Mutations in a nanobody designed against an Alphaproteobacteria UrcA family protein

Target, a UrcA family protein from an Alphaproteobacteria bacterium (possibly one domain of it): MSRQLTLQATLILFLSAGPSAACDPEEMINELRAQCRDAITSAVTLIEPLKPALAAPDRNTVESKIKEATELCNSDKYSDGYTVTAKLARFIGHLEARSGIAPQL

Starting nanobody (VHH): EVQLVESGGGQVETGGSLRLSCQASGSLSSLISVAWFRQRPGKEREFVATIYISFDVKTYGSSVKGRFTISRDNAKSTVYLQMNSLKPEDTAVYYCYAQRRNGNSWGQGTQVTVSS

Predicted complex (target, then binder):
């Protein structure tokens, strides 16, 4: 346990004064939240080719999952946020298959 | 590259209202999302609100939910942040942030000061 903290402190000292902010708990929490939200945005980009044919029930599902994942990210429930985001991406893949659109990889 | 220009900042009393604008240099339809972030004195930037352009899906930070509303006007290529029931804790520089498939952009920021 302490060996990893010692290595991190050593690396910070060798990188001069700039990296000292990287150990700030508020900064780390904000980074975790941002990464969680960026995953949502990445999933949302997959929907754009489907938008012209997206029926109201499917749109409502997409909207609901975006809101759910965002609330989890903002509540610091990152694992749950990523899980909902993965389910959203899976749903989008289902829509692609129904529409005859090749998967976006 | 999209350019973002914030406006509408200023001073307002506690309990007051203010509307921020973020004008994009191109059509909003080219953007995936537009968000507002703020930086309070001595703090890191924090999330305020996002709008996902294609679906008009809006999400909010817990500290502003129920008080702030994000919206847009496609004809003006502008995203708004309506801020109601303002508190001294809302004093910050507010930044507009946009995501595209091929990059992200920040605005210059606009100061909001809420006096007691």
């Amino acid at each position: 346990m302490s060996r990893q903290l010692t290595l991190q402190a050593t690396l910070i000292l060798f990188l001069s004064a700039g990296p000292s902010a990287a150990c700030d708990p508020e900064e780390m929490i904000n980074e975790l939240r941002a990464q969680c939200r960026d995953a949502i945005t990445s999933a949302v980009t997959l929907i754009e080719p489907l938008k012209p044919a997206l029926a109201a029930p499917d749109r409502n599902t997409v909207e609901s999952k975006i809101k759910e994942a965002t609330e989890l990210c903002n509540s610091d429930k990152y694992s749950d946020g990523y899980t909902v985001t993965a389910k959203l991406a899976r749903f989008i893949g289902h829509l692609e298959a129904r529409s005859g659109i090749a998967p976006q990889l | 590259e999209v350019q973002l220009v914030e406006s509408g900042g200023g001073q307002v009393e506690t309990g007051g209202s203010l509307r921020l604008s973020c004008q994009a240099s191109g059509s909003l339809s080219s953007l995936i999302s537009v968000a507002w972030f703020r930086q309070r004195p001595g703090k890191e930037r924090e999330f305020v609100a996002t709008i996902y352009i294609s679906f008009d899906v809006k999400t909010y930070g817990s500290s502003v939910k129920g008080r702030f509303t994000i919206s847009r006007d496609n004809a003006k290529s502008t995203v708004y942040l309506q801020m109601n029931s303002l508190k001294p804790e809302d004093t910050a520089v507010y930044y507009c942030y946009a995501q595209r498939r091929n990059g992200n952009s920040w605005g210059q920021g606009t100061q909001v000061t809420v006096s007691s």

The site is helical and spans target residues E26 to K51 and V62 to N74, with hydrophobic I40, V44, I47 and I66 among charged and polar neighbors. At the start, the binder's CDR2 places Y52, F55 and V57 against this hydrophobic surface, while I32 in CDR1 and Q99 and R101 in CDR3 reach target T41 and T45. Numbering is sequential along each chain and follows no antibody scheme. All structures and binding outcomes are computational predictions, and none has been measured in an experiment.

The N102R variant scores level with the starting design. Neither side chain at this CDR3 position holds a lasting contact with the target, so the added charge has no evident partner. Binder Q99 gains a hydrogen bond to target D38, but the starting design remains the running best.

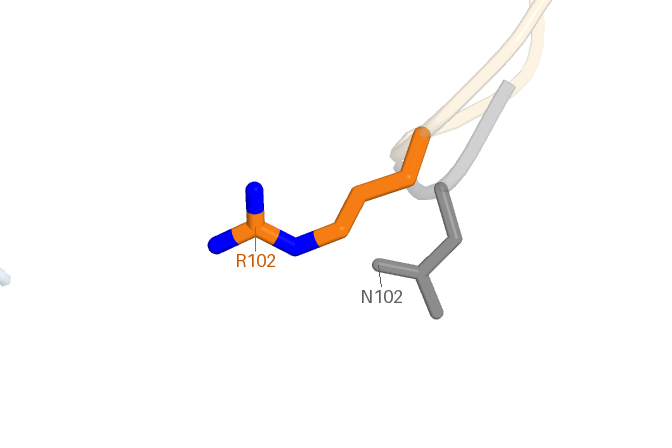
N102R, with no target residue near enough to draw; close-ups show the old side chain in gray, the new one in orange and target residues in blue. Throughout, dashed lines are the polar contacts of just the one model drawn; a bond that most other predictions lack is treated as absent in the text.

R100G increases predicted affinity and becomes the running best. Neither arginine nor glycine engages the target from this CDR3 position. Elsewhere, binder Q99 gains a hydrogen bond to target D38, and binder S54 trades its hydrogen bond to target E48 for packing and no longer rests on target K51. The contacts do not explain the gain, although glycine may let the loop settle differently.

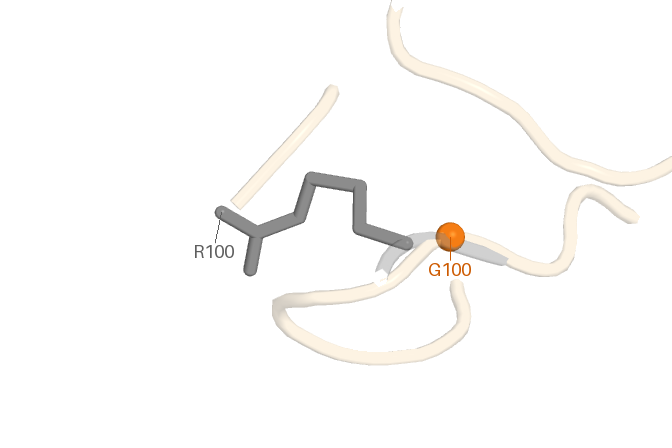
R100G, with no target residue within drawing distance.

F55Y/V57L scores far below the running best, and the model cannot place it reliably. Binder F55 had been lodged among target I47, K51, L54, R59, V62, E63 and I66, with binder V57 against target E63, I66 and K67. An added hydroxyl or a longer aliphatic side chain could crowd this region, but the two effects cannot be separated.

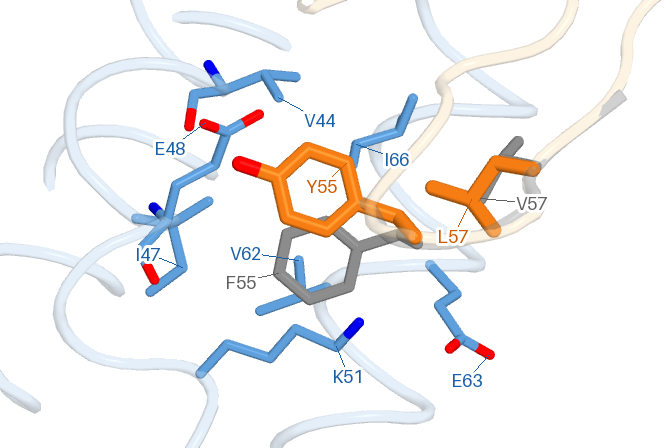
F55Y/V57L laid onto the earlier design's pose, with target V44, I47, E48, K51, V62, E63 and I66.

S33T/Y52K is predicted to destabilize the complex severely, leaving its geometry uncertain. Binder S33 in CDR1 only grazed target T41, whereas binder Y52 covered target I40, V44, I66 and T70 and hydrogen-bonded to T70. Lysine would put a charge on this largely nonpolar patch, a plausible cost, though the threonine may also contribute.

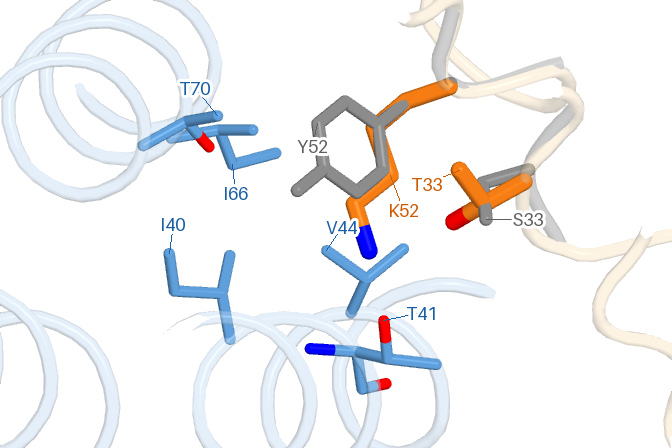
S33T/Y52K superimposed on the earlier design's pose, beside target I40, T41, V44, I66 and T70.

With Y52L/F55Y, predicted affinity falls sharply and no dependable binding mode emerges. Leucine keeps binder position 52 hydrophobic but lacks the ring and the hydroxyl that bonded to target T70, while tyrosine adds a polar group near target I47 and V62. Either mutation could be responsible.

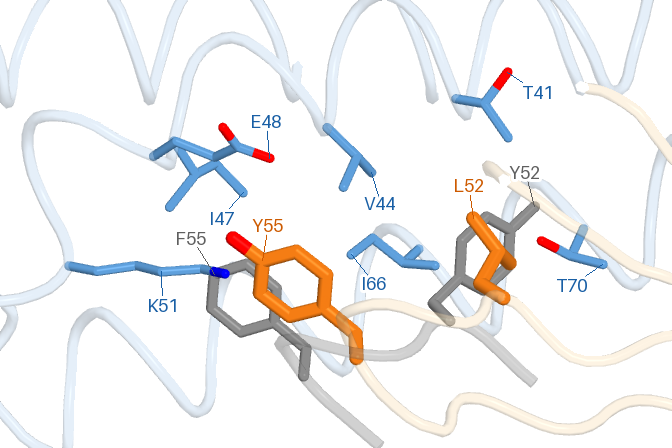
Y52L/F55Y with target T41, V44, I47, E48, K51, I66 and T70.

T50N/S54A, both in CDR2, leaves predicted affinity essentially unchanged and is not kept. Binder T50 loses its marginal contact with target T70. Binder S54 had lain against target E48 and made a backbone hydrogen bond to target K51, and alanine only brushes both. New hydrogen bonds from binder Y52 to target T41 and from the binder Y60 backbone to target N74 may offset these losses and the reduced packing of binder I32.

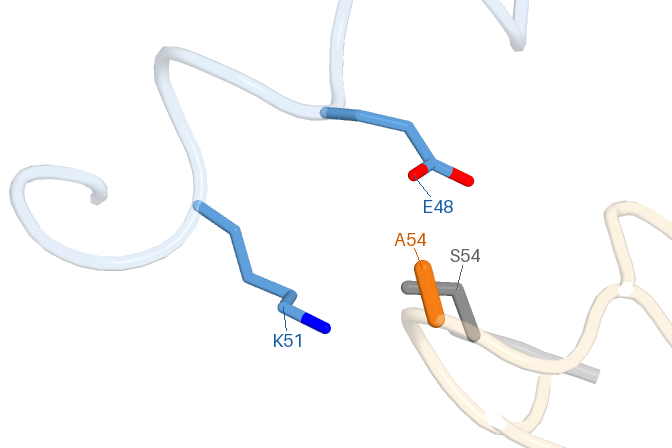
S54A from the T50N/S54A variant, near target E48 and K51.

V57G is predicted to bind much more weakly, with no trustworthy placement on the target. Glycine removes the side chain that sat against target E63, I66 and K67 and makes the CDR2 backbone more flexible. Valine therefore appears to supply needed packing, loop rigidity or both.

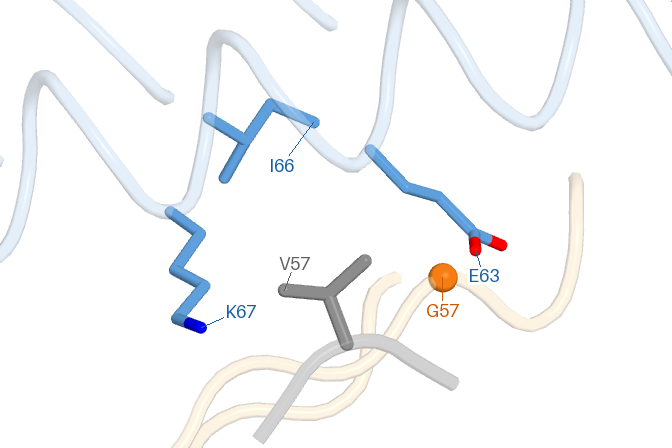
V57G alongside target E63, I66 and K67.

R101Y decreases predicted affinity. Tyrosine still lies against target T45, but a neutral hydrogen bond replaces the arginine's salt bridge to target E48, suggesting that positive charge is useful here. The hydrogen bonds from binder Y52 to target T70 and from the binder K58 backbone to target K67 also disappear.

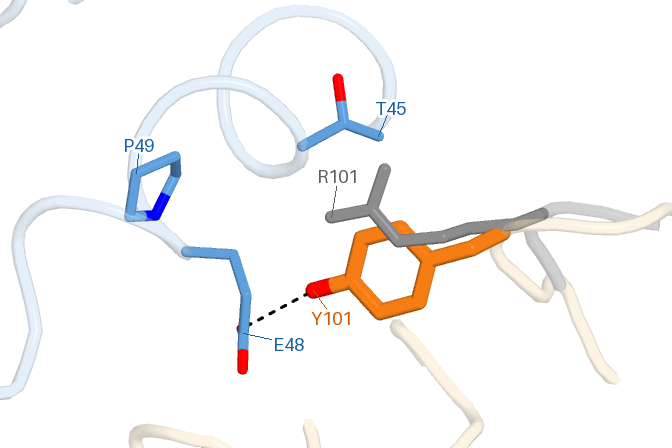
R101Y with target T45, E48 and P49.

S33R scores far below the running best and yields no reliable model of the complex. The small serine made only slight contact with target T41. Arginine would bring both bulk and positive charge close to target R37, so crowding or repulsion is a likely cause.

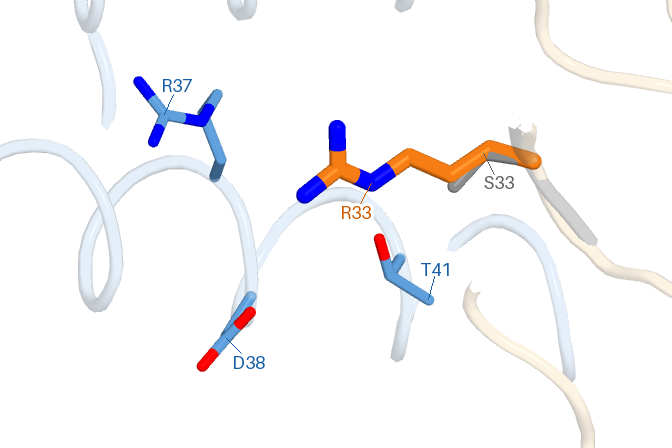
S33R placed on the earlier design's pose, with target R37, D38 and T41.

Predicted affinity drops steeply with T59R, whose position on the target is uncertain. Binder T59 in CDR2 fitted against target K67 and T70. A long cationic side chain may be hard to accommodate beside that lysine, even with target E71 nearby.

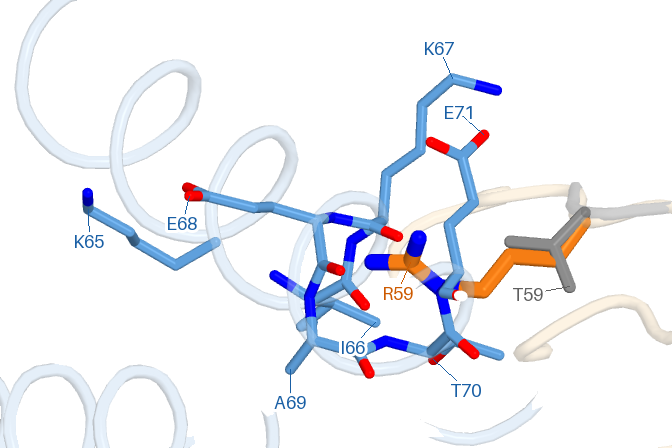
T59R overlaid on the earlier design's pose, next to the target stretch from K65 to E71.

K58Y/R101Y is predicted to bind more weakly than the running best. Binder position 58 loses its backbone hydrogen bond to target K67, and binder Y101 contacts target T45 and E48 with a hydrogen bond in place of the salt bridge. A new salt bridge between binder K43 and target E26 does not make up the difference. Since R101Y alone also scores lower, K58Y need not be the cause.

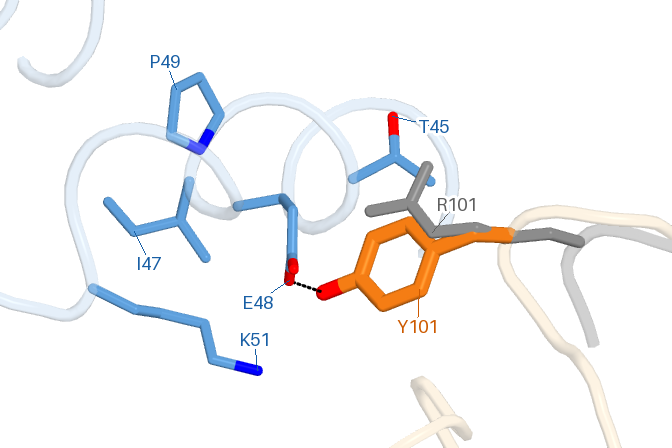
R101Y from the K58Y/R101Y variant, with target T45, I47, E48, P49 and K51.

Y52N is predicted to destabilize the complex greatly, and the model finds no convincing arrangement for it. Asparagine can form hydrogen bonds but is too short and polar to cover target I40, V44, I66 and T70 as tyrosine does. This single mutation points to a need for the aromatic ring, consistent with the double variants carrying lysine or leucine here.

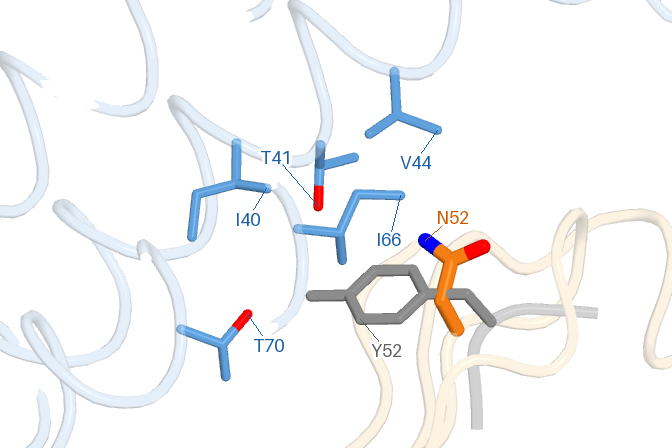
Y52N among target I40, T41, V44, I66 and T70.

I32S/R101L lowers predicted affinity by a large margin. Binder I32 had covered target T41, V44 and T45, whereas serine keeps only T45 of these and hydrogen-bonds to it and to target E48. Binder L101 touches target T45 and E48 but cannot form a salt bridge. The new polar contacts seem a poor exchange for hydrophobic burial and charge pairing, though each mutation's share is unknown.

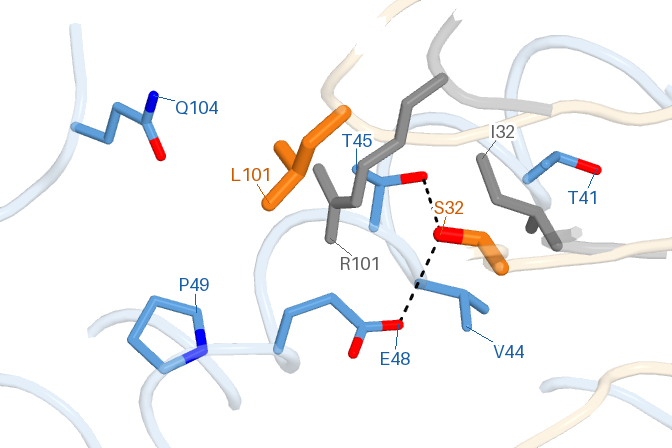
I32S/R101L with target T41, V44, T45, E48, P49 and Q104.

S33D is predicted to stabilize the complex and joins R100G in the running best. Where serine hardly reached target T41, aspartate forms a salt bridge with target R37. Binder T50 also gains a hydrogen bond to that arginine, and binder E44 no longer lies close to the like-charged target D24 and E27. Together with the S33R result, this suggests that a short acidic side chain best complements this spot.

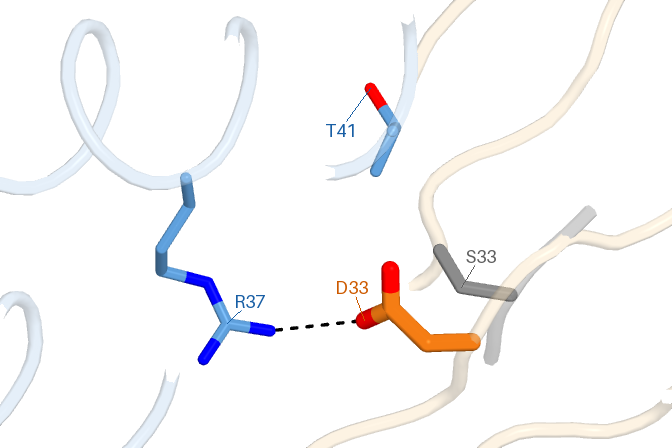
S33D with target R37 and T41.

F55M scores far below the new running best. Methionine retains target I47 and K51 and reaches target L54, but gives up the ring's contacts with target V44, V62, E63 and I66. Backbone hydrogen bonds from binder D56 and K58 to target E63 and K67 are also lost. With serine at binder position 54, methionine apparently holds CDR2 less well against this part of the target.

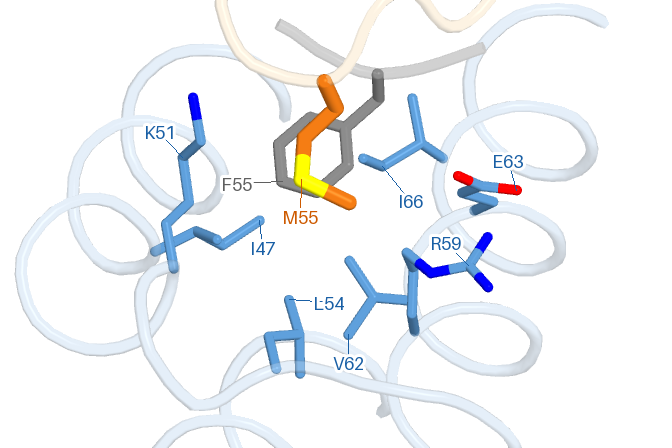
F55M with target I47, K51, L54, R59, V62, E63 and I66.

K58M makes no appreciable difference to predicted affinity and is not carried forward. Binder position 58 bonds to target K67 through its backbone, and methionine preserves that bond, which probably explains why the lysine's charge is dispensable.

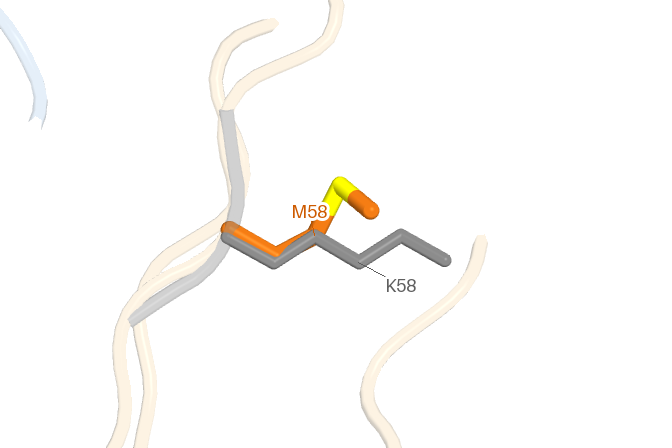
K58M, with no target residue close enough to be drawn.

S54R/F55M is predicted to bind more tightly and becomes the running best. Binder R54 lies against target E48, without a modelled salt bridge. Binder M55 contacts target I47, E48, K51 and I66 and makes a backbone hydrogen bond to K51, as S54 did before. Hydrogen bonds also form from binder Q39 to target E26 and from binder T59 to target E71, although the backbone bonds of binder D56 and K58 are lost. Because F55M alone scores far lower, S54R accounts for the recovery, perhaps by seating methionine where it can reach target I66. Whether S54R would help beside phenylalanine is untested.

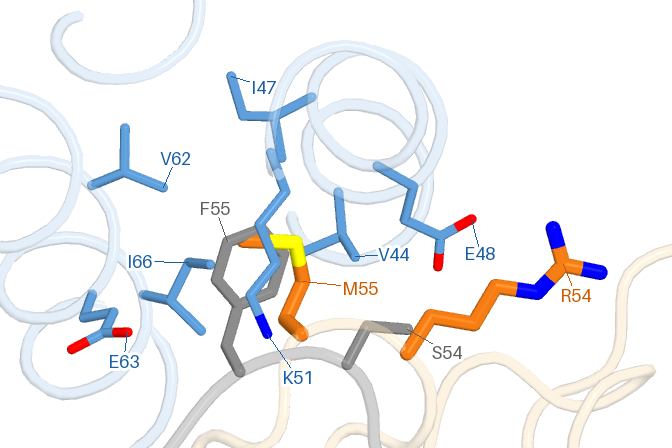
S54R/F55M with target V44, I47, E48, K51, V62, E63 and I66.

The best design overall carries S33D/S54R/F55M/R100G, scores far above the start and has a confidently modelled interface. Its sequence is: EVQLVESGGGQVETGGSLRLSCQASGSLSSLIDVAWFRQRPGKEREFVATIYIRMDVKTYGSSVKGRFTISRDNAKSTVYLQMNSLKPEDTAVYYCYAQGRNGNSWGQGTQVTVSS

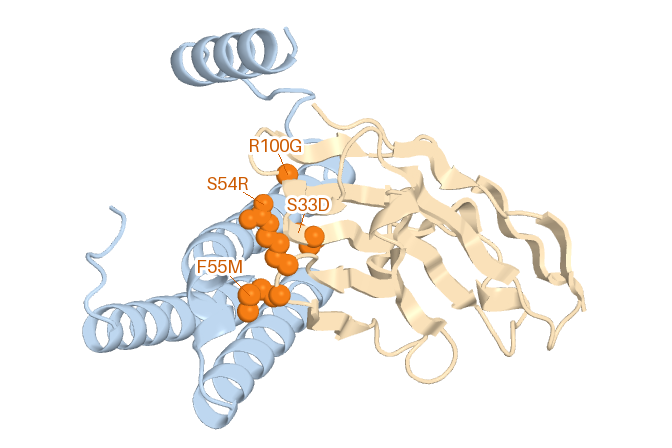
The final complex, with the target in pale blue, the binder in pale orange and side chains that differ from the start as orange spheres.

For this target, the predictions favor a hydrophobic CDR2 surface flanked by complementary charges. They favor tyrosine at binder position 52 over target I40, V44, I66 and T70, valine at 57 against target I66 and K67, and a compact threonine at 59. Position 55 needs a nonpolar side chain against target I47 and I66, either phenylalanine or methionine paired with R54. Isoleucine at 32 and arginine at 101 are worth keeping, the former covering target V44 and T45 and the latter pairing with target E48. Aspartate at 33 is favored opposite target R37, and glycine at 100 helps without touching the target, while M58 and R102 are tolerated. The predictions argue against arginine at binder positions 33 or 59, shrinking Y52 or V57, removing the charge at 101, and introducing M55 alone.